# Designing a minibinder for dTDP-fucosamine acetyltransferase

A phenylalanine on a loop, with tryptophans on nearby helices, marks this site on dTDP-fucosamine acetyltransferase from Gammaproteobacteria. Facing it is a minibinder of 68 residues. Every structure and outcome here is computed, and none comes from a laboratory measurement.

Target sequence: MSARASIDLLAWESEFFGRRLGRVVFDDAAPRLTPSALTGFALVQAKVAAQATAQMDALSAIGFRPVEGEMDCCYTLPACAGGAPVAGAAALPAAEMRLAGEADISALRVLAAQTLVQSRFRAPWFSDEERQRFYAQWVENAVRGSFDHLCLVAQEPDDISGLVTLRDIGGHAARIGLLAVSPAARGRGTGKLLCRAALGWCRSRGFRQLWVATQTANLPALRLYLASGARVVHAAHWLYREPHDSI

Starting binder: METKKEKIERMIKAAEEFQKERLEFLKEEIKGKAASKKDYKKRVKEKKKEGKENIKIAKKKIKMFVNN

Structure prediction before any mutation:
Amino acid sequence: MSARASIDLLAWESEFFGRRLGRVVFDDAAPRLTPSALTGFALVQAKVAAQATAQMDALSAIGFRPVEGEMDCCYTLPACAGGAPVAGAAALPAAEMRLAGEADISALRVLAAQTLVQSRFRAPWFSDEERQRFYAQWVENAVRGSFDHLCLVAQEPDDISGLVTLRDIGGHAARIGLLAVSPAARGRGTGKLLCRAALGWCRSRGFRQLWVATQTANLPALRLYLASGARVVHAAHWLYREPHDSI
Amino acid sequence: METKKEKIERMIKAAEEFQKERLEFLKEEIKGKAASKKDYKKRVKEKKKEGKENIKIAKKKIKMFVNN
Repeated sequence: MSARASIDLLAWESEFFGRRLGRVVFDDAAPRLTPSALTGFALVQAKVAAQATAQMDALSAIGFRPVEGEMDCCYTLPACAGGAPVAGAAALPAAEMRLAGEADISALRVLAAQTLVQSRFRAPWFSDEERQRFYAQWVENAVRGSFDHLCLVAQEPDDISGLVTLRDIGGHAARIGLLAVSPAARGRGTGKLLCRAALGWCRSRGFRQLWVATQTANLPALRLYLASGARVVHAAHWLYREPHDSI
Repeated sequence: METKKEKIERMIKAAEEFQKERLEFLKEEIKGKAASKKDYKKRVKEKKKEGKENIKIAKKKIKMFVNN
């Protein structure tokens, strides 16, 4: 069985990793996807809804391999009584929470690189260095407000113990990009504190939804989000194909 | 329902609005720290340039991350 799809170039990821990366886009108007369509890419990625078994079988038949499962979760927020908030640093978090600044970037890059290890950016398709560099750049971008709009940090007397990044995705919805807790601070409720800070920021901004995704294998994160009031809304699988792989 | 194109446009608009609001927040911070009116204008100009670059980055990422 074959599927109708095209391959989109992932321009940003291709530039970042220095390889030509593509993504499958299923489209009934497209030609049937064949292995020859893949030869222009070093890696082709697909994200398939968990219930879309025909799409999954079609990709498997042409050599795509499973990478990880993903759960996308959503908090539904009640209408907030506040006015329009100021972007960037509108909500003041709890006393031990604060907005990250440029002086924090070096420490946050290390924290993100060390802790965000369960990822589709994994062997054999990506090296540990590539994954670490990707998440370090993501948190730096969040502090600078380029894609994720802000980074909140959990501050302890000597160290930053955790981070959470947030972005406005329009339509009264926001998304957590990254959430990381330092190994030294685990078991101390820092994950719950980060979720509460993210929800507080969303409420002060008048958001009605907060989205966060995690891997199906990351049960601690999933438990954290569910216990703090999120519900799972979407489940998906990531699959990859390297066109030069045998068999 | 919202099309993929409509979702991209909504997210780009949100990113643009965010950079405008971020600049106003940064202006207040700079006002408290600037040594002179010339220093204030220089710092604001730098942050405005950063905001334009941030919108370019956001547009590339939004177009790549929006799912069907």

That phenylalanine is the target's F147. At the start, the binder's second helix lies against it and the target's W12, while the first helix runs past the target's G145, H149, D168 to G170, and R205. Every swap is in the binder, and each mutant is built from, and compared with, the best design so far.

1. What happens when I62V trims one side chain in the second helix and K63R exchanges one positive residue for another? Prediction: The mutant ranks lower and is set aside. I62 only grazes the target's F147, as K63 does the target's R23. The model cannot place the mutant reliably, and such light contacts neither explain the loss nor show which swap causes it.

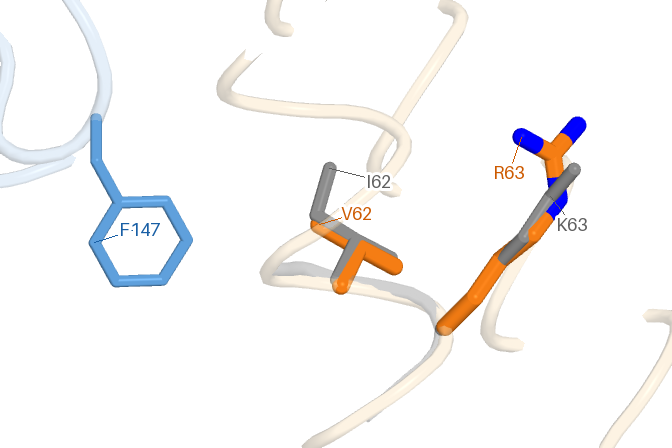
I62V and K63R, overlaid on the earlier pose near the target's F147, with old side chains gray, new ones orange and target residues blue. The close-ups each come from a single predicted structure, whose polar contacts are dashed; the discussion ignores those that don't recur across predictions.

2. How does the binder fare with F25N in the first helix and K61V in the second? Prediction: It outperforms the starting design in silico, and both swaps are carried forward. F25 only brushes the target's A89, and N25 finds no lasting partner. V61 rests against the target's W12 and F147, as K61 does before the swap. An uncharged, hydrophobic side chain may suit those rings better than lysine, though neither swap is tested alone.

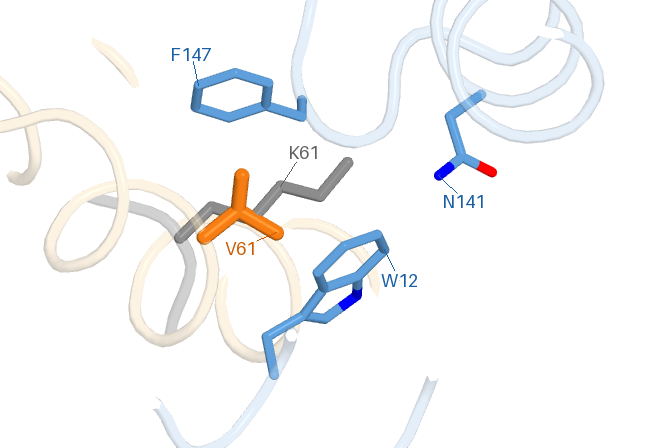
K61V beside the target's W12, N141 and F147.

3. What if neighbours in the first helix change together, through R10S and M11L? Prediction: Computed binding goes down sharply, so neither swap is kept. R10 hydrogen-bonds to the backbone of the target's I169 and lies against G170, while the binder's M11 leans on that same isoleucine. The mutant has no dependable placement. Serine is probably too short for arginine's bond, and branched leucine may fit less well than flexible methionine, but the effects cannot be separated.

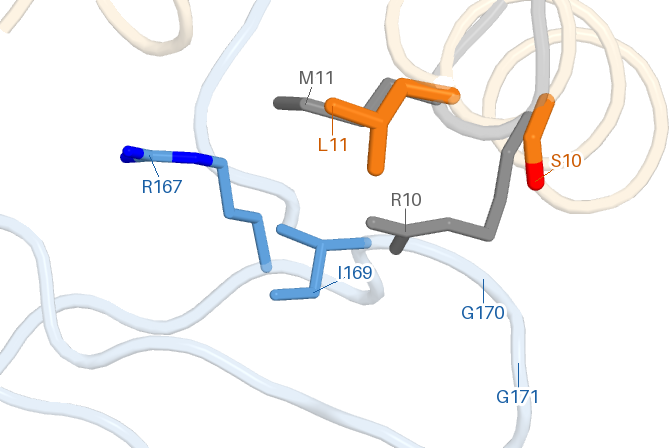
R10S and M11L, overlaid on the earlier pose beside the target's R167, I169, G170 and G171.

4. What does an aromatic ring do in the first helix, introduced by A14Y? Prediction: This mutant scores far below the best design so far and is dropped. The methyl group of A14 sits against the target's D168 and I169. Tyrosine plausibly needs more room than this close approach allows, although the model settles on no bound arrangement that could confirm a clash.

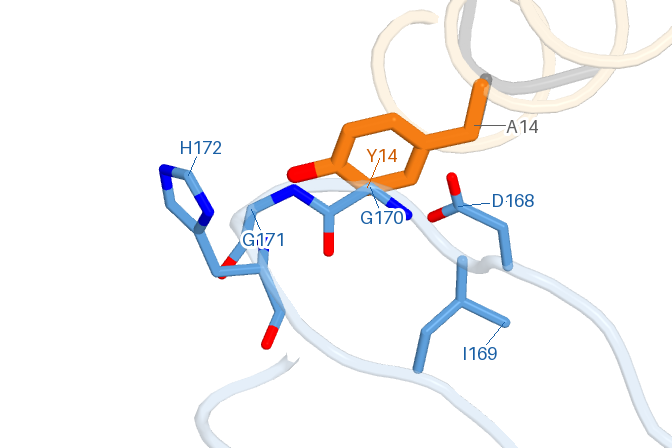
A14Y, overlaid on the earlier pose along the target's D168 to H172.

5. What follows from reversing a charge in the first helix with R10E? Prediction: The mutant is less likely to bind, by the model, and arginine stays. Its position on the target is uncertain. Arginine can donate a hydrogen bond to the backbone of the target's I169, whereas a charged glutamate side chain cannot. Losing that bond would fit both this result and the earlier mutant containing serine.

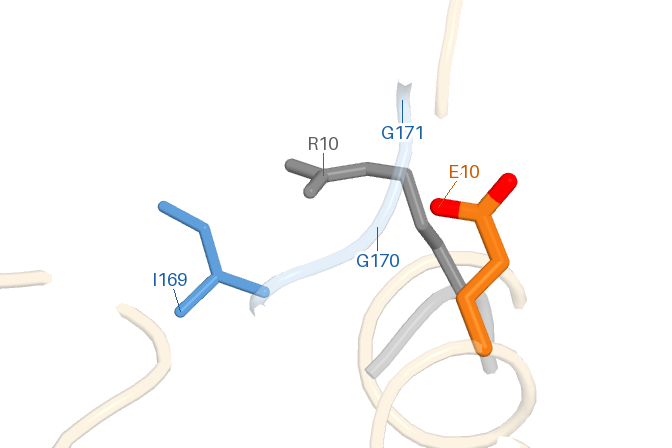
R10E near the target's I169, G170 and G171.

6. Does it matter if I57L moves a side-chain branch in the second helix? Prediction: The mutant ranks far lower, and isoleucine is retained. I57 rests on the target's S146, while the leucine version yields no trustworthy complex. The two side chains are alike in size and greasiness, so shape may be the issue, but the contact alone does not explain so large a drop.

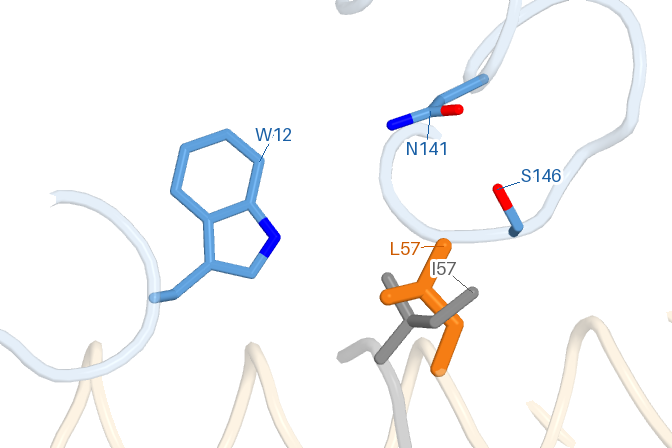
I57L with the target's W12, N141 and S146.

7. What comes of pairing E21R in the first helix with F65I in the second? Prediction: The pair underperforms badly in silico and is discarded. E21 forms a salt bridge with the target's R205, and F65 nestles against the target's W138 and F147. Arginine would set like charges face to face, and isoleucine would take a ring out of an aromatic cluster. Either could be responsible, and the mutant's own contacts are too uncertain to read.

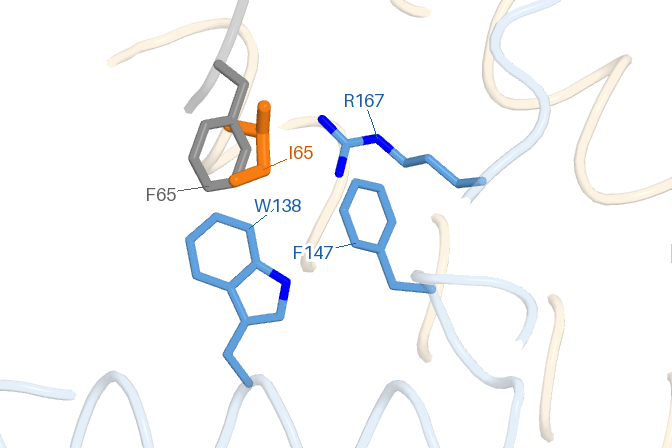
F65I among the target's W138, F147 and R167.

8. How does a short acidic side chain fare in the first helix, with A14D? Prediction: Computed binding goes down steeply, and alanine remains. No reliable pose emerges. Aspartate would bring a negative charge to where alanine meets the target's acidic D168 and hydrophobic I169. Since tyrosine also does poorly, limited space is the simplest shared explanation, perhaps with repulsion added here.

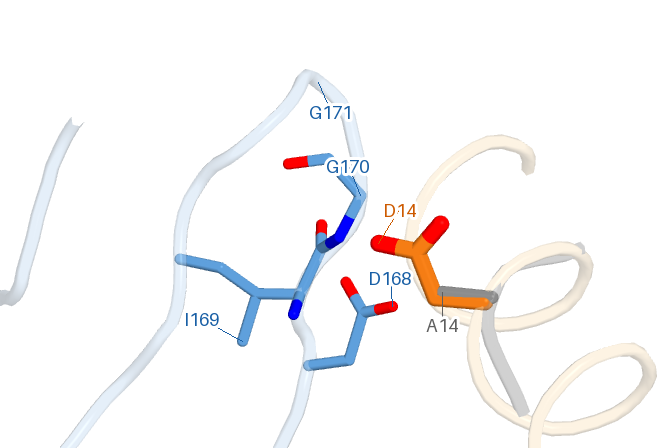
A14D, overlaid on the earlier pose along the target's D168 to G171.

9. What about a charge reversal near the beginning of the first helix, K4E? Prediction: The mutant ranks far higher and becomes the best design so far. K4 pairs with the target's D8, whereas E4 forms a salt bridge with the target's R23, despite lying near the like charge of D8. At the binder's other end, the N67 backbone gains a hydrogen bond to the target's K47, and N68 gains bonds to the target's K47 and E70. Meanwhile, A14 loses touch with the target's I169, and M64 loses its backbone bond to the target's R23. The new pairing may shift the binder enough to engage its tail.

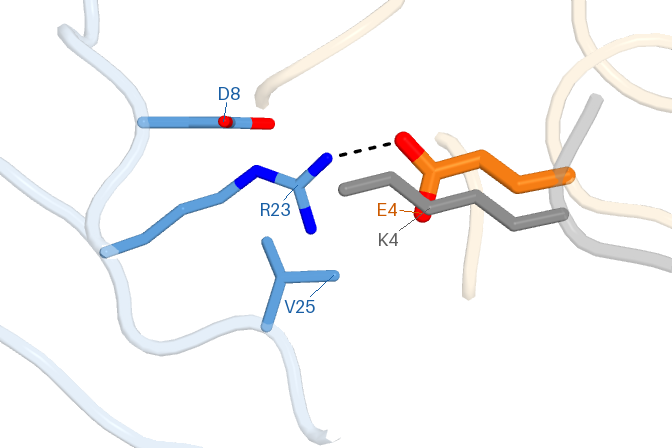
K4E beside the target's D8, R23 and V25.

10. What changes when M64L puts a branched side chain near the end of the second helix? Prediction: It scores below the best design so far, so methionine stays. M64 lies against the target's W12, E13 and F134. Leucine keeps the contacts with E13 and F134 but loses the one with W12, suggesting that methionine's longer, more flexible chain helps it span this patch.

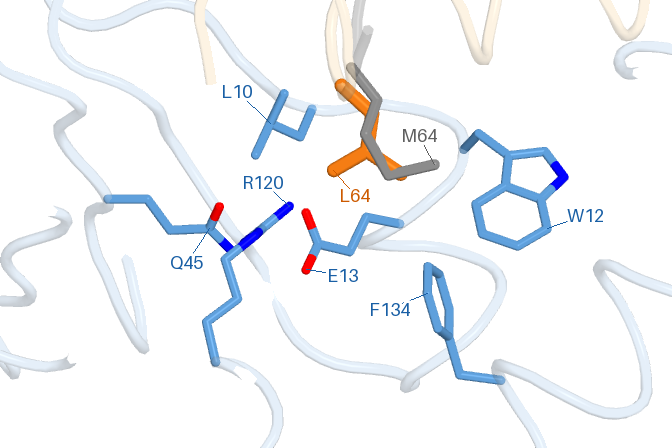
M64L with target residues including W12, E13 and F134.

11. What if E4L replaces the newly added acid in the first helix with a hydrophobic residue? Prediction: The model finds this mutant much less likely to bind, and glutamate is kept. Leucine settles against the target's V25 and gives up the salt bridge to R23. The binder's K63 gains a backbone bond to that arginine, but N68 loses its bonds to the target's E70 and R167. A greasy contact seems a poor substitute for the charge pair, and position 4 again appears linked to the tail.

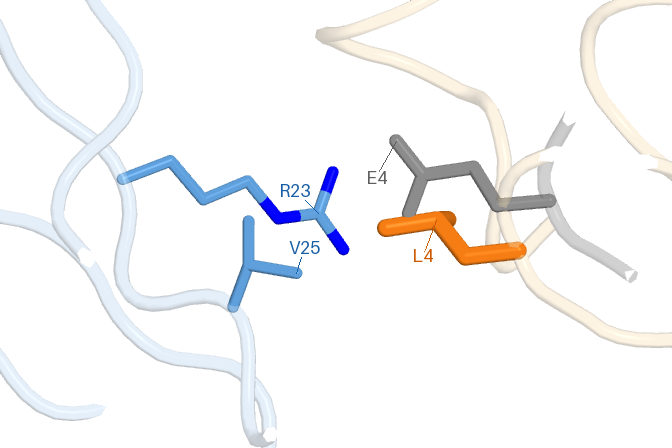
E4L next to the target's R23 and V25.

12. How does the first helix respond when M11S shrinks one side chain and F18W enlarges another? Prediction: The mutant underperforms in silico and goes no further. M11 contacts the target's F147 and I169, whereas serine scarcely reaches I169. W18 preserves phenylalanine's contact with the target's H149 and adds one with R205. Lost hydrophobic contact at position 11 may outweigh that addition, although the larger ring could carry its own cost.

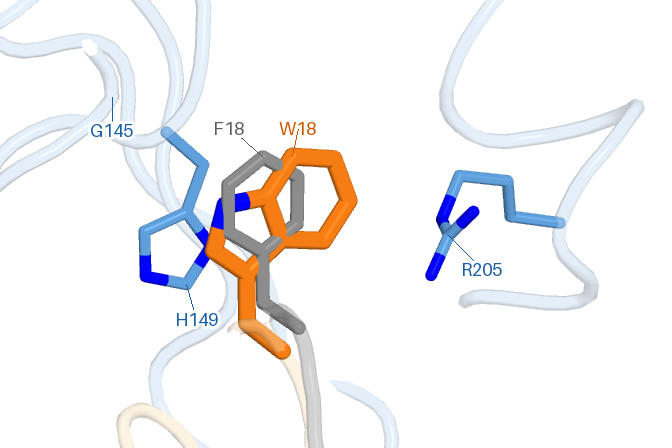
F18W near the target's G145, H149 and R205.

13. What does I57D do, placing an acid in the second helix opposite a target serine? Prediction: Computed binding goes down, and the swap is left behind. Isoleucine's contact with the target's S146 disappears, and aspartate holds on to nothing in its place, even as A14 regains contact with the target's I169. Together with the leucine result, this suggests that isoleucine's particular shape suits the spot.

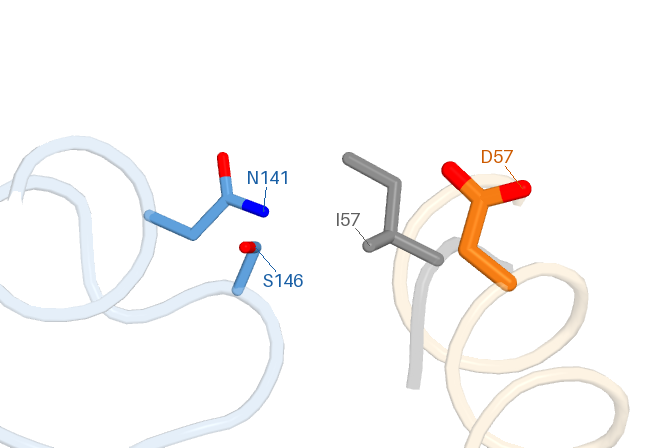
I57D with the target's N141 and S146.

14. Where does the design land with N54E and F65L, both in the second helix? Prediction: It ranks much lower, and neither swap is adopted. N54 bonds to the backbone of the target's R144 and lies along G145 and S146. Glutamate touches and hydrogen-bonds to only the serine. L65 still meets the target's W138 and F147 and adds contact with R167, including a bond from its own backbone. Elsewhere, I62 leaves the target's F147, while other contacts form and some like charges separate. These mixed changes do not readily explain the large loss.

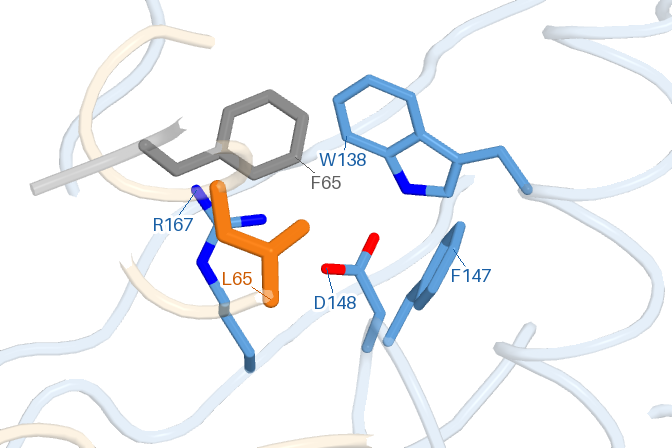
F65L among the target's W138, F147, D148 and R167.

15. What results from F18G in the first helix together with N68D at the tip of the tail? Prediction: This mutant scores far below the best design so far and is not kept. Glycine all but loses the ring's contact with the target's H149 and may also loosen the helix. N68 hydrogen-bonds to the target's K47 and E70, while D68 forms salt bridges with the target's K47 and R167 but sits near the negative E70. The binder's R22 also gains contacts with the target's V143 and R144. The missing ring, the repulsion, or both may outweigh these gains.

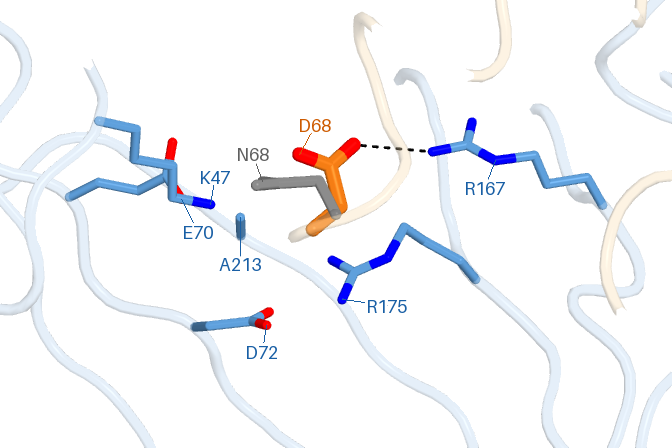
N68D with target residues including K47, E70, R167 and R175.

16. What happens when V61M in the second helix and N68Q in the tail each lengthen a side chain? Prediction: The mutant is more likely to bind, by the model, and both swaps are kept. Like valine, M61 lies against the target's W12 and F147, and its flexibility may let it fit the rings more closely. Q68 gives up bonds to the target's K47, E70 and R167, but keeps its backbone bond to the target's R175 and now rests against that residue. Elsewhere, E50 moves away from the like charge of the target's E102, while N54 and I62 lose contacts with the target's R144 and F147, respectively. Neither swap can take the credit alone.

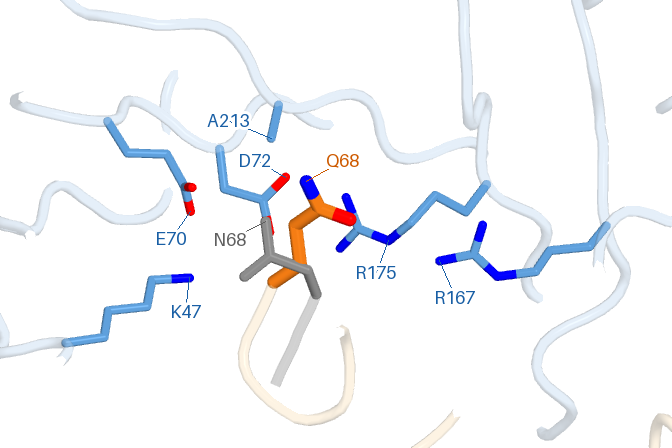
N68Q with target residues including K47, E70, R167 and R175.

This last mutant is the best design overall. It differs from the start by K4E, F25N, K61M and N68Q, ranks far higher in silico, and has a confidently predicted interface.

Final binder: METEKEKIERMIKAAEEFQKERLENLKEEIKGKAASKKDYKKRVKEKKKEGKENIKIAKKMIKMFVNQ

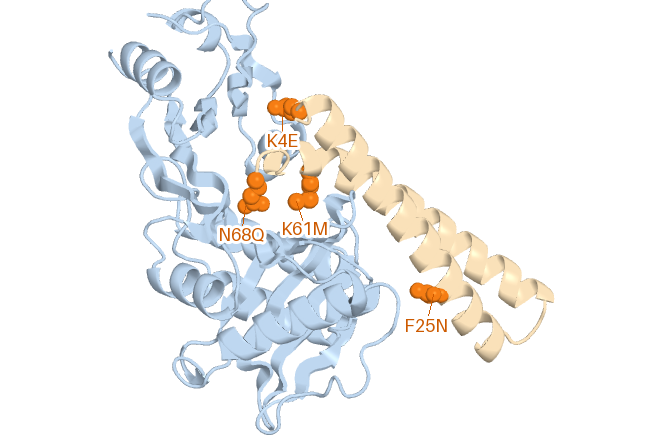
The whole final complex, with the target pale blue, the binder pale orange and the side chains that differ from the start as orange spheres.

What, then, does this target want from a binder? Along the first helix, the predictions favor glutamate at position 4 for the target's R23, arginine at 10 for the backbone of the target's I169, and a small alanine at 14 beside the target's D168. With less certainty, because the evidence comes from paired swaps, they favor methionine at 11 against the target's I169, phenylalanine at 18 against its H149, and glutamate at 21 opposite its R205.

Along the second helix, they favor isoleucine at 57 on the target's S146, and hydrophobic cover for the target's aromatic W12, F134, W138 and F147. Methionine at 64 supplies part of that cover, joined by methionine at 61 and phenylalanine at 65. The latter two choices rest on paired swaps, as does a neutral amide at 68 beside the target's R175.

The predictions argue against bulk or negative charge at 14, an acid at 10 or 57, and leucine at 4, 57 or 64. They also counsel against judging a swap by added contacts alone, since a mutant can gain salt bridges and still rank far lower.